Stepwise changes to a nanobody against an Hpt domain-containing protein

The target is the Hpt domain-containing protein from Hyphomicrobiales, and the sequence used may be one domain of it.

Target sequence: MNDVPEVSTAEVAGEETFQARMTELRRRFVERTRRDADLVRTFTSRLERGEPLAGDLLRDLARTAHGLSGAAGVFGFEAISEAAHRLERRVRRLDGDVGDPRPMLATLEAELEALWARADLV

Starting nanobody, numbered straight along the chain: QVQLQESGGGLVQAGGSLRLSCTTSGLTSSNILLSWFRQAPGEEREFVGAIVAGEWLTDYADSVKGRFTISRDNAKNTFYLQMNSLKTEDTAVYYCAAFQPGGTDGGIKLLYWGQGTQVTVSS

Predicted complex (target, then binder):
């Protein structure tokens, strides 16, 4: 980086603006997780009814898990990020042997419930 | 160690388009928030837009919504600001910024700024 001096007054003001935006982005993340949870519950319900997760459904689940894992990591929700990552990896196995995703779905659902419990207390 | 470098600024007529680039290095995770800010002379630095986890979550200031789009190319460690329908009030120095949980400089600094690139919109 070229001869850049220490943090400027403009950078400090920008950081304050960014922190306000971060608070709003985190709120939107939490809100979106409720919609993601609805999708996860749909997959859980299908499995409880004995319905297999077909290719389209597996791709939808993997996509949801991927996005959730990344976003949770950004906002510091490590348990959610890891649970979603594990679900994604199970669903995306290249040899077609998906295995049983139910334990990973249950883990992710539990982590999301814990998130909302803390968010409600605030 | 974390470095951000903007490019693509210049002079453009109102109604025109311009694409800014921000090349990143030293980031240790793809789980980052990437954003653009701008600062006109005599003004505070203001938020333009942000993108989280690829395009999973995006946010734009009302003044640029529908005209500006942020995108990224992870293969090139670069993200972009596409600016369409430019107005004279878009004239500013544009900064890219990256937020990374934990930071790579001993975990002390979580928000990193580029040096800025000038955009001038003439009527």
């Amino acid at each position: 980086m070229n001869d850049v001096p220490e943090v400027s007054t403009a950078e400090v003001a920008g950081e304050e603006t960014f922190q306000a935006r971060m608070t709003e982005l985190r709120r939107r993340f939490v809100e979106r997780t409720r919609r993601d949870a609805d999708l996860v519950r749909t997959f859980t319900s299908r499995l409880e009814r004995g319905e297999p997760l077909a290719g389209d459904l597996l791709r939808d689940l993997a996509r949801t898990a991927h996005g959730l894992s990344g976003a949770a990591g950004v906002f510091g929700f490590e348990a959610i990020s890891e649970a979603a990552h594990r679900l994604e990896r199970r669903v995306r196995r290249l040899d077609g042997d998906v295995g049983d995703p139910r334990p990973m779905l249950a883990t992710l659902e539990a982590e999301l419930e814990a998130l909302w419990a803390r968010a409600d207390l605030v | 160690q974390v470095q951000l470098q903007e490019s693509g600024g210049g002079l453009v007529q109102a109604g025109g388009s311009l694409r800014l680039s921000c090349t990143t290095s030293g980031l240790t995770s793809s789980n980052i928030l990437l954003s653009w800010f701008r600062q006109a002379p005599g003004e505070e630095r203001e938020f333009v837009g942000a993108i989280v986890a690829g395009e999973w979550l995006t946010d734009y200031a009302d003044s640029v919504k529908g005209r500006f789009t942020i995108s990224r190319d992870n293969a090139k460690n670069t993200f972009y600001l596409q600016m369409n329908s430019l107005k004279t009030e878009d004239t500013a120095v544009y900064y890219c910024a990256a937020f990374q949980p934990g930071g790579t400089d001993g975990g002390i600094k979580l928000l990193y700024w580029g040096q800025g690139t000038q955009v001038t919109v003439s009527s």

Every structure and every outcome below was computed; none has been measured in an experiment.

The first step made one swap, L33W, in CDR1 of the binder. L33 had rested against target residue F18. The swap brought a large predicted loss, so the baseline stayed as it was. With W33 the model no longer settled on a binding arrangement it could trust, so there are no new contacts to read. The likely reason is size: tryptophan is much bulkier than leucine, and this spot may not have room for it.

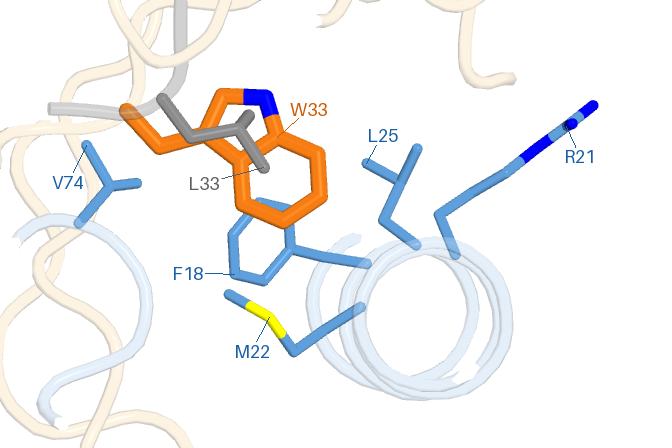
Binder swap L33W near target residues F18, R21, M22, L25 and V74, with the old side chain in gray, the new one in orange and the target in blue. Each close-up shows one of several predicted models, with close polar atoms joined by dashes; only those that persist from model to model count as bonds in the text.

The next step was N31S, also in CDR1. N31 had touched only G70 of the target. This was a predicted gain, and S31 was carried forward into the baseline. The serine side chain hydrogen-bonded to the backbone of target G70 and also met G73 and V74. A small polar side chain probably suits a stretch of the target where the residues are themselves small.

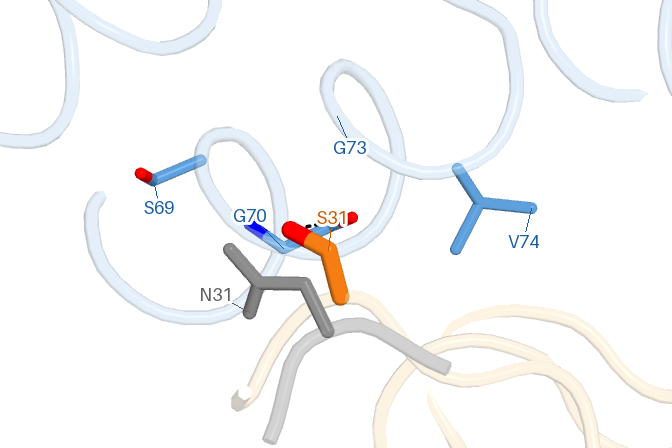
Binder swap N31S beside target residues S69, G70, G73 and V74.

V52F followed, in CDR2. V52 had sat against A71, V74 and F75 of the target, a hydrophobic patch. The swap is predicted to be very harmful, and valine was kept. Here too the model gave no binding arrangement worth trusting. Phenylalanine is as hydrophobic as the patch, so the trouble is more likely its bulk than its polarity.

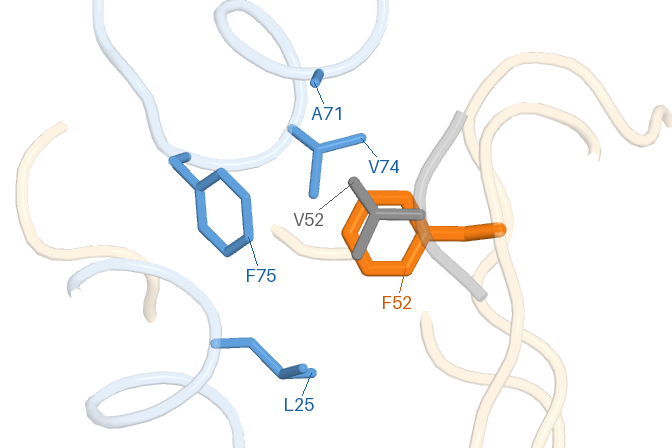
Binder swap V52F beside target residues L25, A71, V74 and F75.

Three swaps then came together: S30T and L33F in CDR1, and D59E in CDR2. In the baseline, S30 made only slight contact with target G70, L33 touched F18, M22 and V74, and D59 formed salt bridges with R21 and R28 while resting on L25. The set brought a large predicted loss and was dropped. F33 kept its old contacts and added L25, and E59 kept both salt bridges, but S31 lost its hydrogen bond to G70. The contacts don't explain so large a drop, nor show which swap caused it.

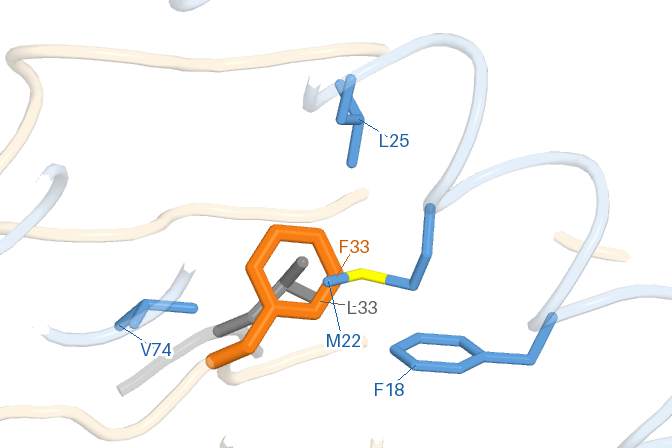
Binder swap L33F, one of the three, among target residues F18, M22, L25 and V74.

Another set of three was L33V, V52T and F99R, the last in CDR3. L33 and F99 both touched F18, M22 and V74 of the target, and V52 touched A71, V74 and F75. Together they gave a predicted loss, and the baseline stood. V33 kept all of its contacts, T52 kept none, and R99 held on to F18 while forming a salt bridge with E15. Putting polar and charged groups on a hydrophobic surface may have cost more than the salt bridge returned, though the swaps were not separated.

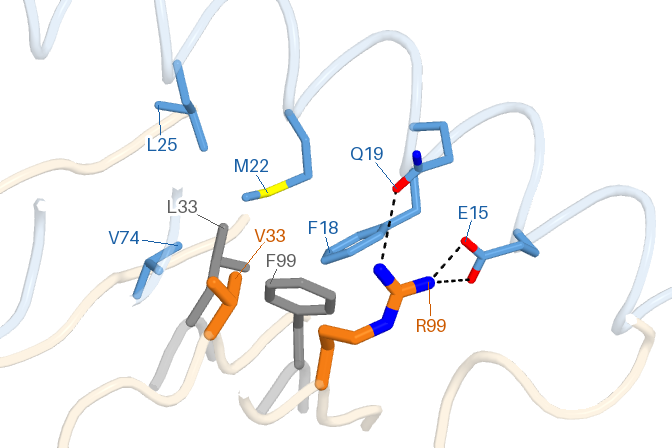
Binder swaps L33V and F99R among target residues E15, F18, Q19, M22, L25 and V74.

Next came L33F, F99Y and L111F. L33 and F99 had the contacts just described, and L111, in CDR3, lay against E15 and F18 of the target. A large predicted loss followed, and none of the three was kept. F33 again added L25, F111 touched the same residues as leucine had, and Y99 lost only V74. On contacts alone the set looks nearly intact, so the cause remains open.

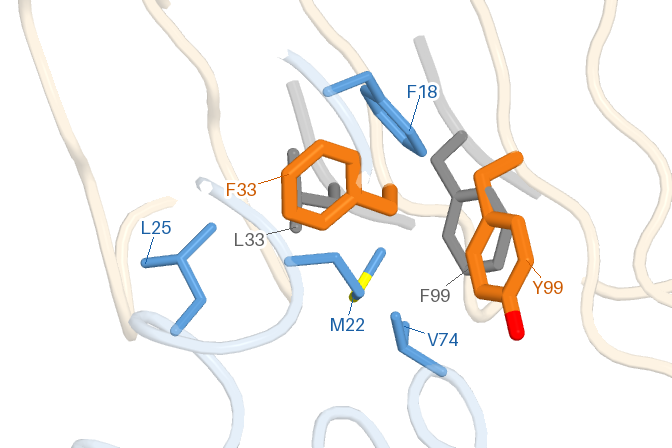
Binder swaps L33F and F99Y beside target residues F18, M22, L25 and V74.

W56Y was tried alone in CDR2. W56 had touched F29, R32, G67, L68 and A71 of the target, and its backbone hydrogen-bonded to R32. The outcome was a predicted gain, and Y56 joined the baseline. Tyrosine kept all of those contacts and added a side-chain hydrogen bond to target D36. The likely benefit is that it remains aromatic while bringing a hydroxyl group within reach of an acidic residue.

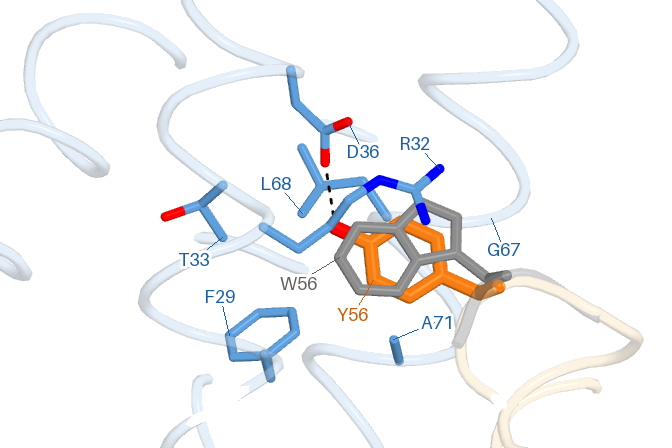
Binder swap W56Y among target residues F29, R32, T33, D36, G67, L68 and A71.

The step after that was L111R, which replaced the leucine touching target E15 and F18. It is predicted to be harmless, with no real change either way, and the baseline kept its leucine. R111 made no lasting contact with the target, while nearby I108 of the binder picked up M22 and a backbone hydrogen bond to Q19. Those new contacts may have made up for the lost ones.

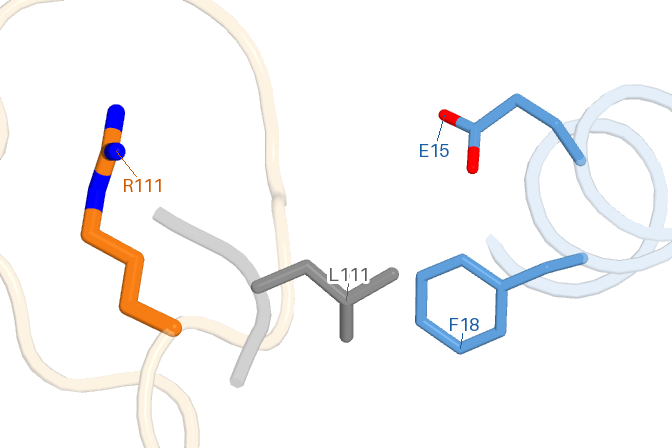
Binder swap L111R near target residues E15 and F18.

S31Q returned to the CDR1 position where serine hydrogen-bonded to the backbone of target G70 and touched G70 and G73. This was a predicted loss, and serine stayed. Q31 kept only G73, and the hydrogen bond was gone. Glutamine is polar too, so its greater length is the likelier problem.

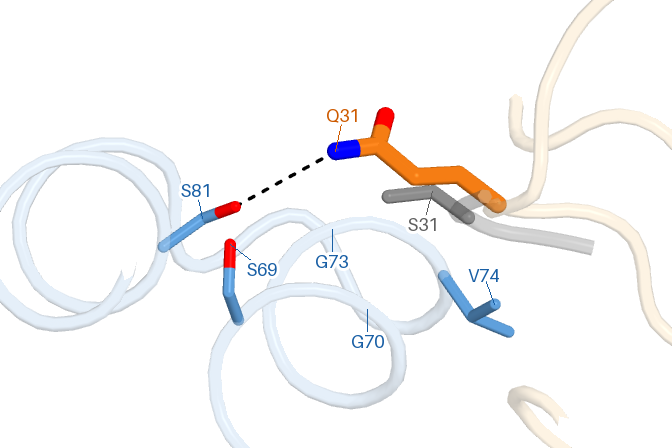
Binder swap S31Q near target residues S69, G70, G73, V74 and S81.

S30G removed the side chain next door, which had made only slight contact with H66 and G70 of the target. The swap is predicted to be harmless, but with no gain to show it was not carried forward. G30 still grazed G70. The result fits a serine that was contributing little here.

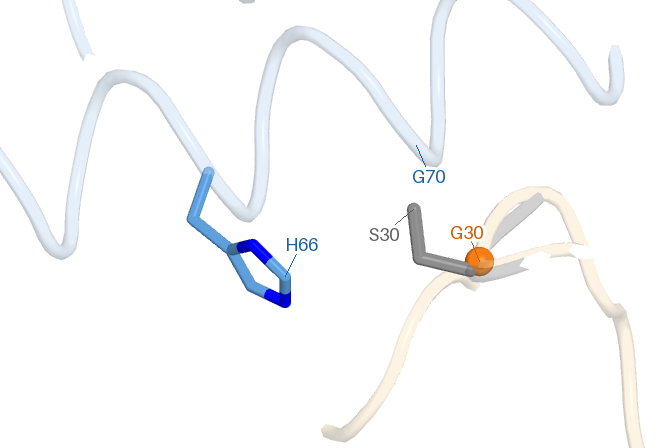
Binder swap S30G near target residues H66 and G70.

D59I, in CDR2, replaced the aspartate that formed salt bridges with target R21 and R28 and rested on L25. It was a predicted loss, and D59 stayed in the baseline. I59 touched E24, L25 and R28, but it has no charge and so both salt bridges were lost. Giving up a negative charge beside two arginines is the likely cost.

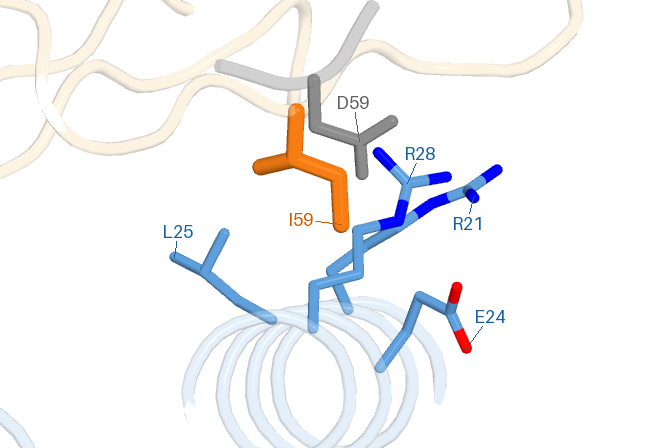
Binder swap D59I among target residues R21, E24, L25 and R28.

Three CDR3 swaps came next: P101N, I108V and L110Y. P101 had touched V74 of the target, while I108 and L110 had no lasting contact with it. The set is predicted to be harmless, neither better nor worse, and the baseline was unchanged. N101 kept V74 and added a side-chain hydrogen bond to its backbone; V108 and Y110 still touched nothing steadily. One extra hydrogen bond at the edge was apparently not enough to matter.

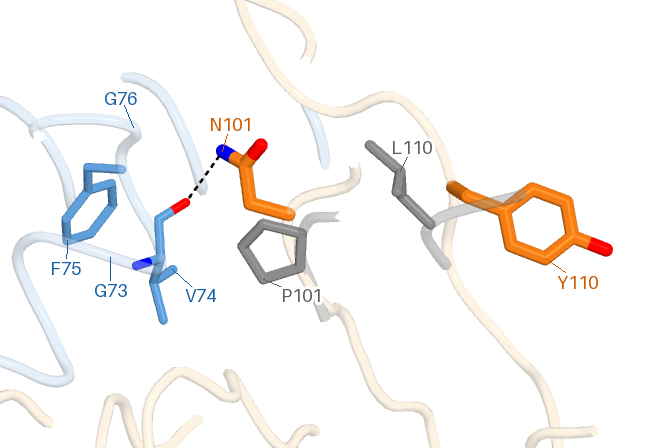
Binder swaps P101N and L110Y near target residues G73, V74, F75 and G76.

S30I, A50Y and F99L were then made together. S30 and A50 had only slight contacts, with H66 and G70 and with L25 respectively, while F99 touched F18, M22 and V74 of the target. The predicted loss was large, and all three were dropped. I30 met H66, and Y50 met L25 and hydrogen-bonded to R28, but L99 kept only F18 and the whole binder shifted on the target. The new contacts evidently did not pay for that shift, whose source can't be assigned to one swap.

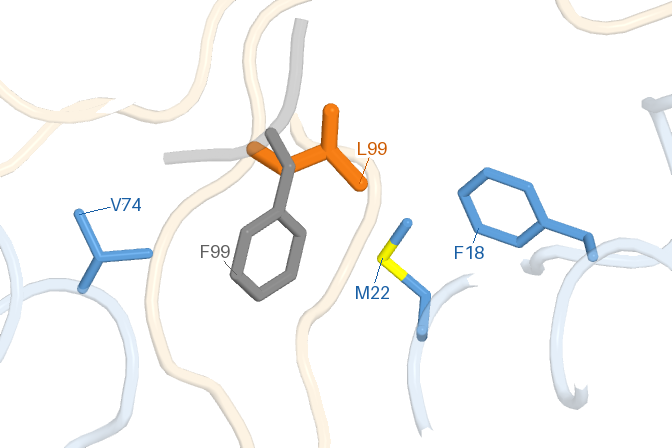
Binder swap F99L near target residues F18, M22 and V74.

P101R put a long, charged side chain where proline had touched target V74. It is predicted to be harmless, and proline stayed. R101 hydrogen-bonded to the backbones of G73 and V74 and reached G76, but no longer rested on V74. Polar gains and a lost hydrophobic contact may simply have balanced.

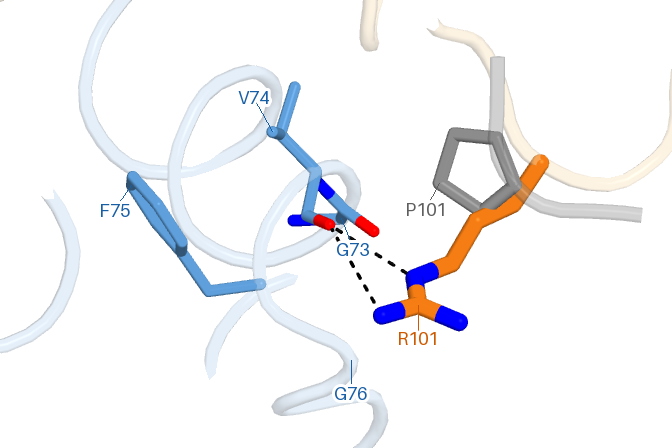
Binder swap P101R beside target residues G73, V74, F75 and G76.

The next set was S30D, L57R and T58P. S30 did little, L57 in CDR2 lay against R28, F29 and R32 of the target, and the backbone of T58 hydrogen-bonded to R28. This brought a large predicted loss, and the baseline stood. All three new residues were left without lasting contact. An arginine at 57 would face the target's own arginines, and that repulsion is one plausible cause, though the swaps were not tested apart.

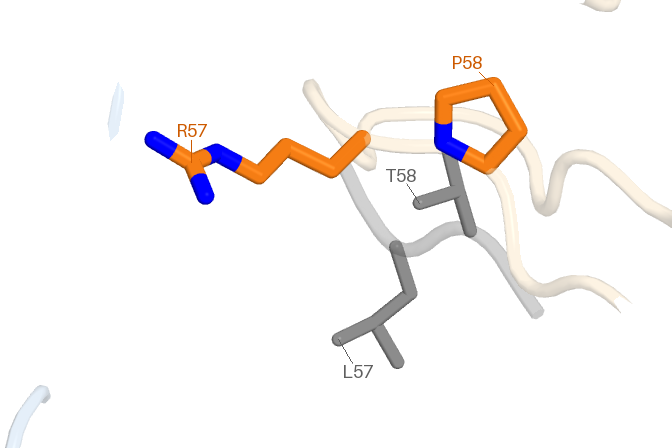
Binder swaps L57R and T58P, with the old binder laid onto the new pose and no target residue close enough to be drawn.

L57A, D59A and L111F followed. L57 and D59 had the contacts already described, and L111 touched E15 and F18 of the target. The set is predicted to be very harmful, and none of it was kept. A57 barely reached the target, A59 kept only L25, F111 moved to V7 and V12, and the binder shifted. Losing hydrophobic bulk and a negative charge together probably weakened the predicted hold, but their shares are unknown.

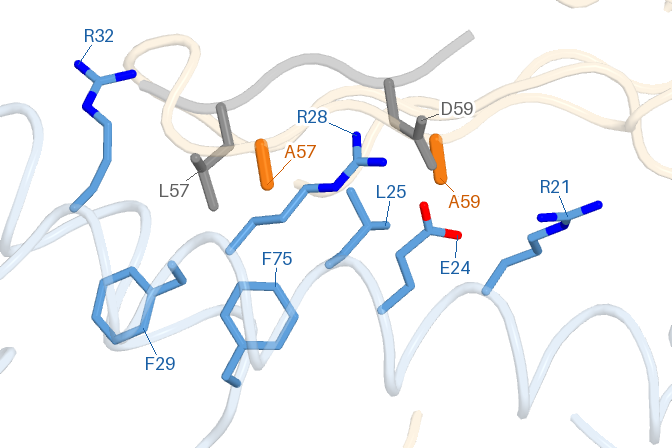
Binder swaps L57A and D59A among target residues R21, E24, L25, R28, F29, R32 and F75.

Then came S30N, T58E and L111R. S30 had only slight contact with H66 and G70 of the target, T58 used its backbone to hydrogen-bond to R28, and L111 touched E15 and F18. Together they gave a predicted gain, and all three entered the baseline. N30 hydrogen-bonded to both the side chain and the backbone of H66, E58 kept the backbone bond to R28, and R111 touched nothing steadily. L111R had been neutral alone, so the gain more likely involves N30, E58 or both; N30's new polar contacts are the clearest visible change.

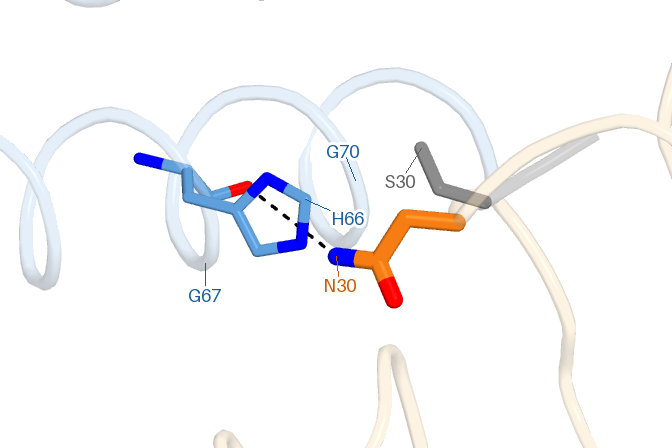
Binder swap S30N beside target residues H66, G67 and G70.

L57I exchanged one hydrophobic residue for another of the same size. L57 now touched R28, F29 and F75 of the target. The predicted loss was large, and leucine stayed. I57 kept R28 and F29 but lost F75, and N30 lost its contacts with H66. Since only the branching of the side chain differs, shape seems to matter here, though the contacts alone hardly account for so large a drop.

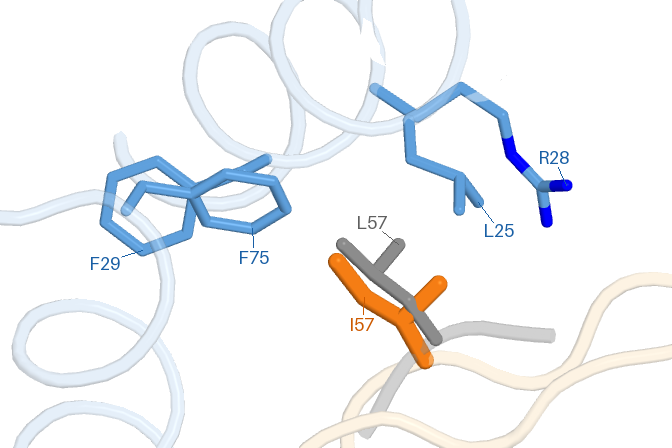
Binder swap L57I beside target residues L25, R28, F29 and F75.

The best design overall is therefore the baseline with S30N, N31S, W56Y, T58E and L111R, a large predicted improvement on the starting nanobody.

Final nanobody: QVQLQESGGGLVQAGGSLRLSCTTSGLTSNSILLSWFRQAPGEEREFVGAIVAGEYLEDYADSVKGRFTISRDNAKNTFYLQMNSLKTEDTAVYYCAAFQPGGTDGGIKLRYWGQGTQVTVSS

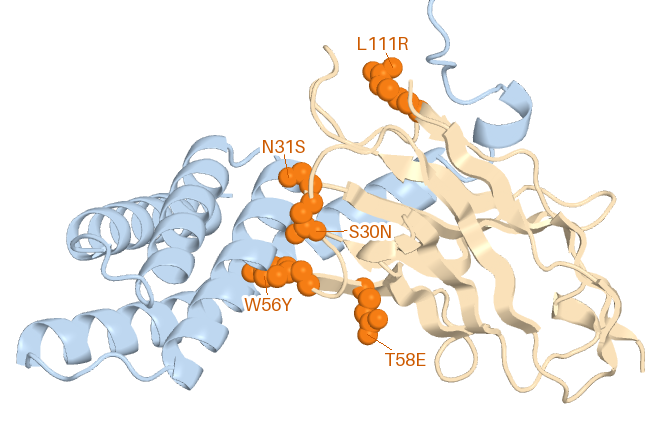
The whole final complex, with the target in pale blue, the binder in pale orange and the side chains that differ from the start as orange spheres.

What the predictions favor against this target is a hydrophobic core with well-placed polar contacts around it. At 33 and 52, keep leucine and valine: tryptophan at 33 and phenylalanine at 52 each did great predicted harm alone, and the other replacements there appeared only in losing sets. Keep leucine at 57, where even isoleucine was costly. Phenylalanine at 99 is also the safer choice, although its replacements were never tested alone.

Around that core, position 59 wants a negative charge facing R21 and R28. Aspartate is the proven choice only in the sense of the model; glutamate kept the salt bridges but came in a losing set. Position 56 wants tyrosine, which is aromatic and can also hydrogen-bond to D36. Position 31 wants a short polar side chain, with serine favored over both asparagine and glutamine. Asparagine at 30 looks promising for reaching H66, but it was tested only alongside T58E and L111R, so its own share is unproven.

Positions 101 and 111 are more forgiving: asparagine or arginine at 101, and arginine at 111, changed little in the predictions. What to avoid is extra bulk at 33 or 52, a long side chain at 31, and the loss of the negative charge at 59. A positive charge at 57 is also a poor bet, with the caution that it was only tried in company.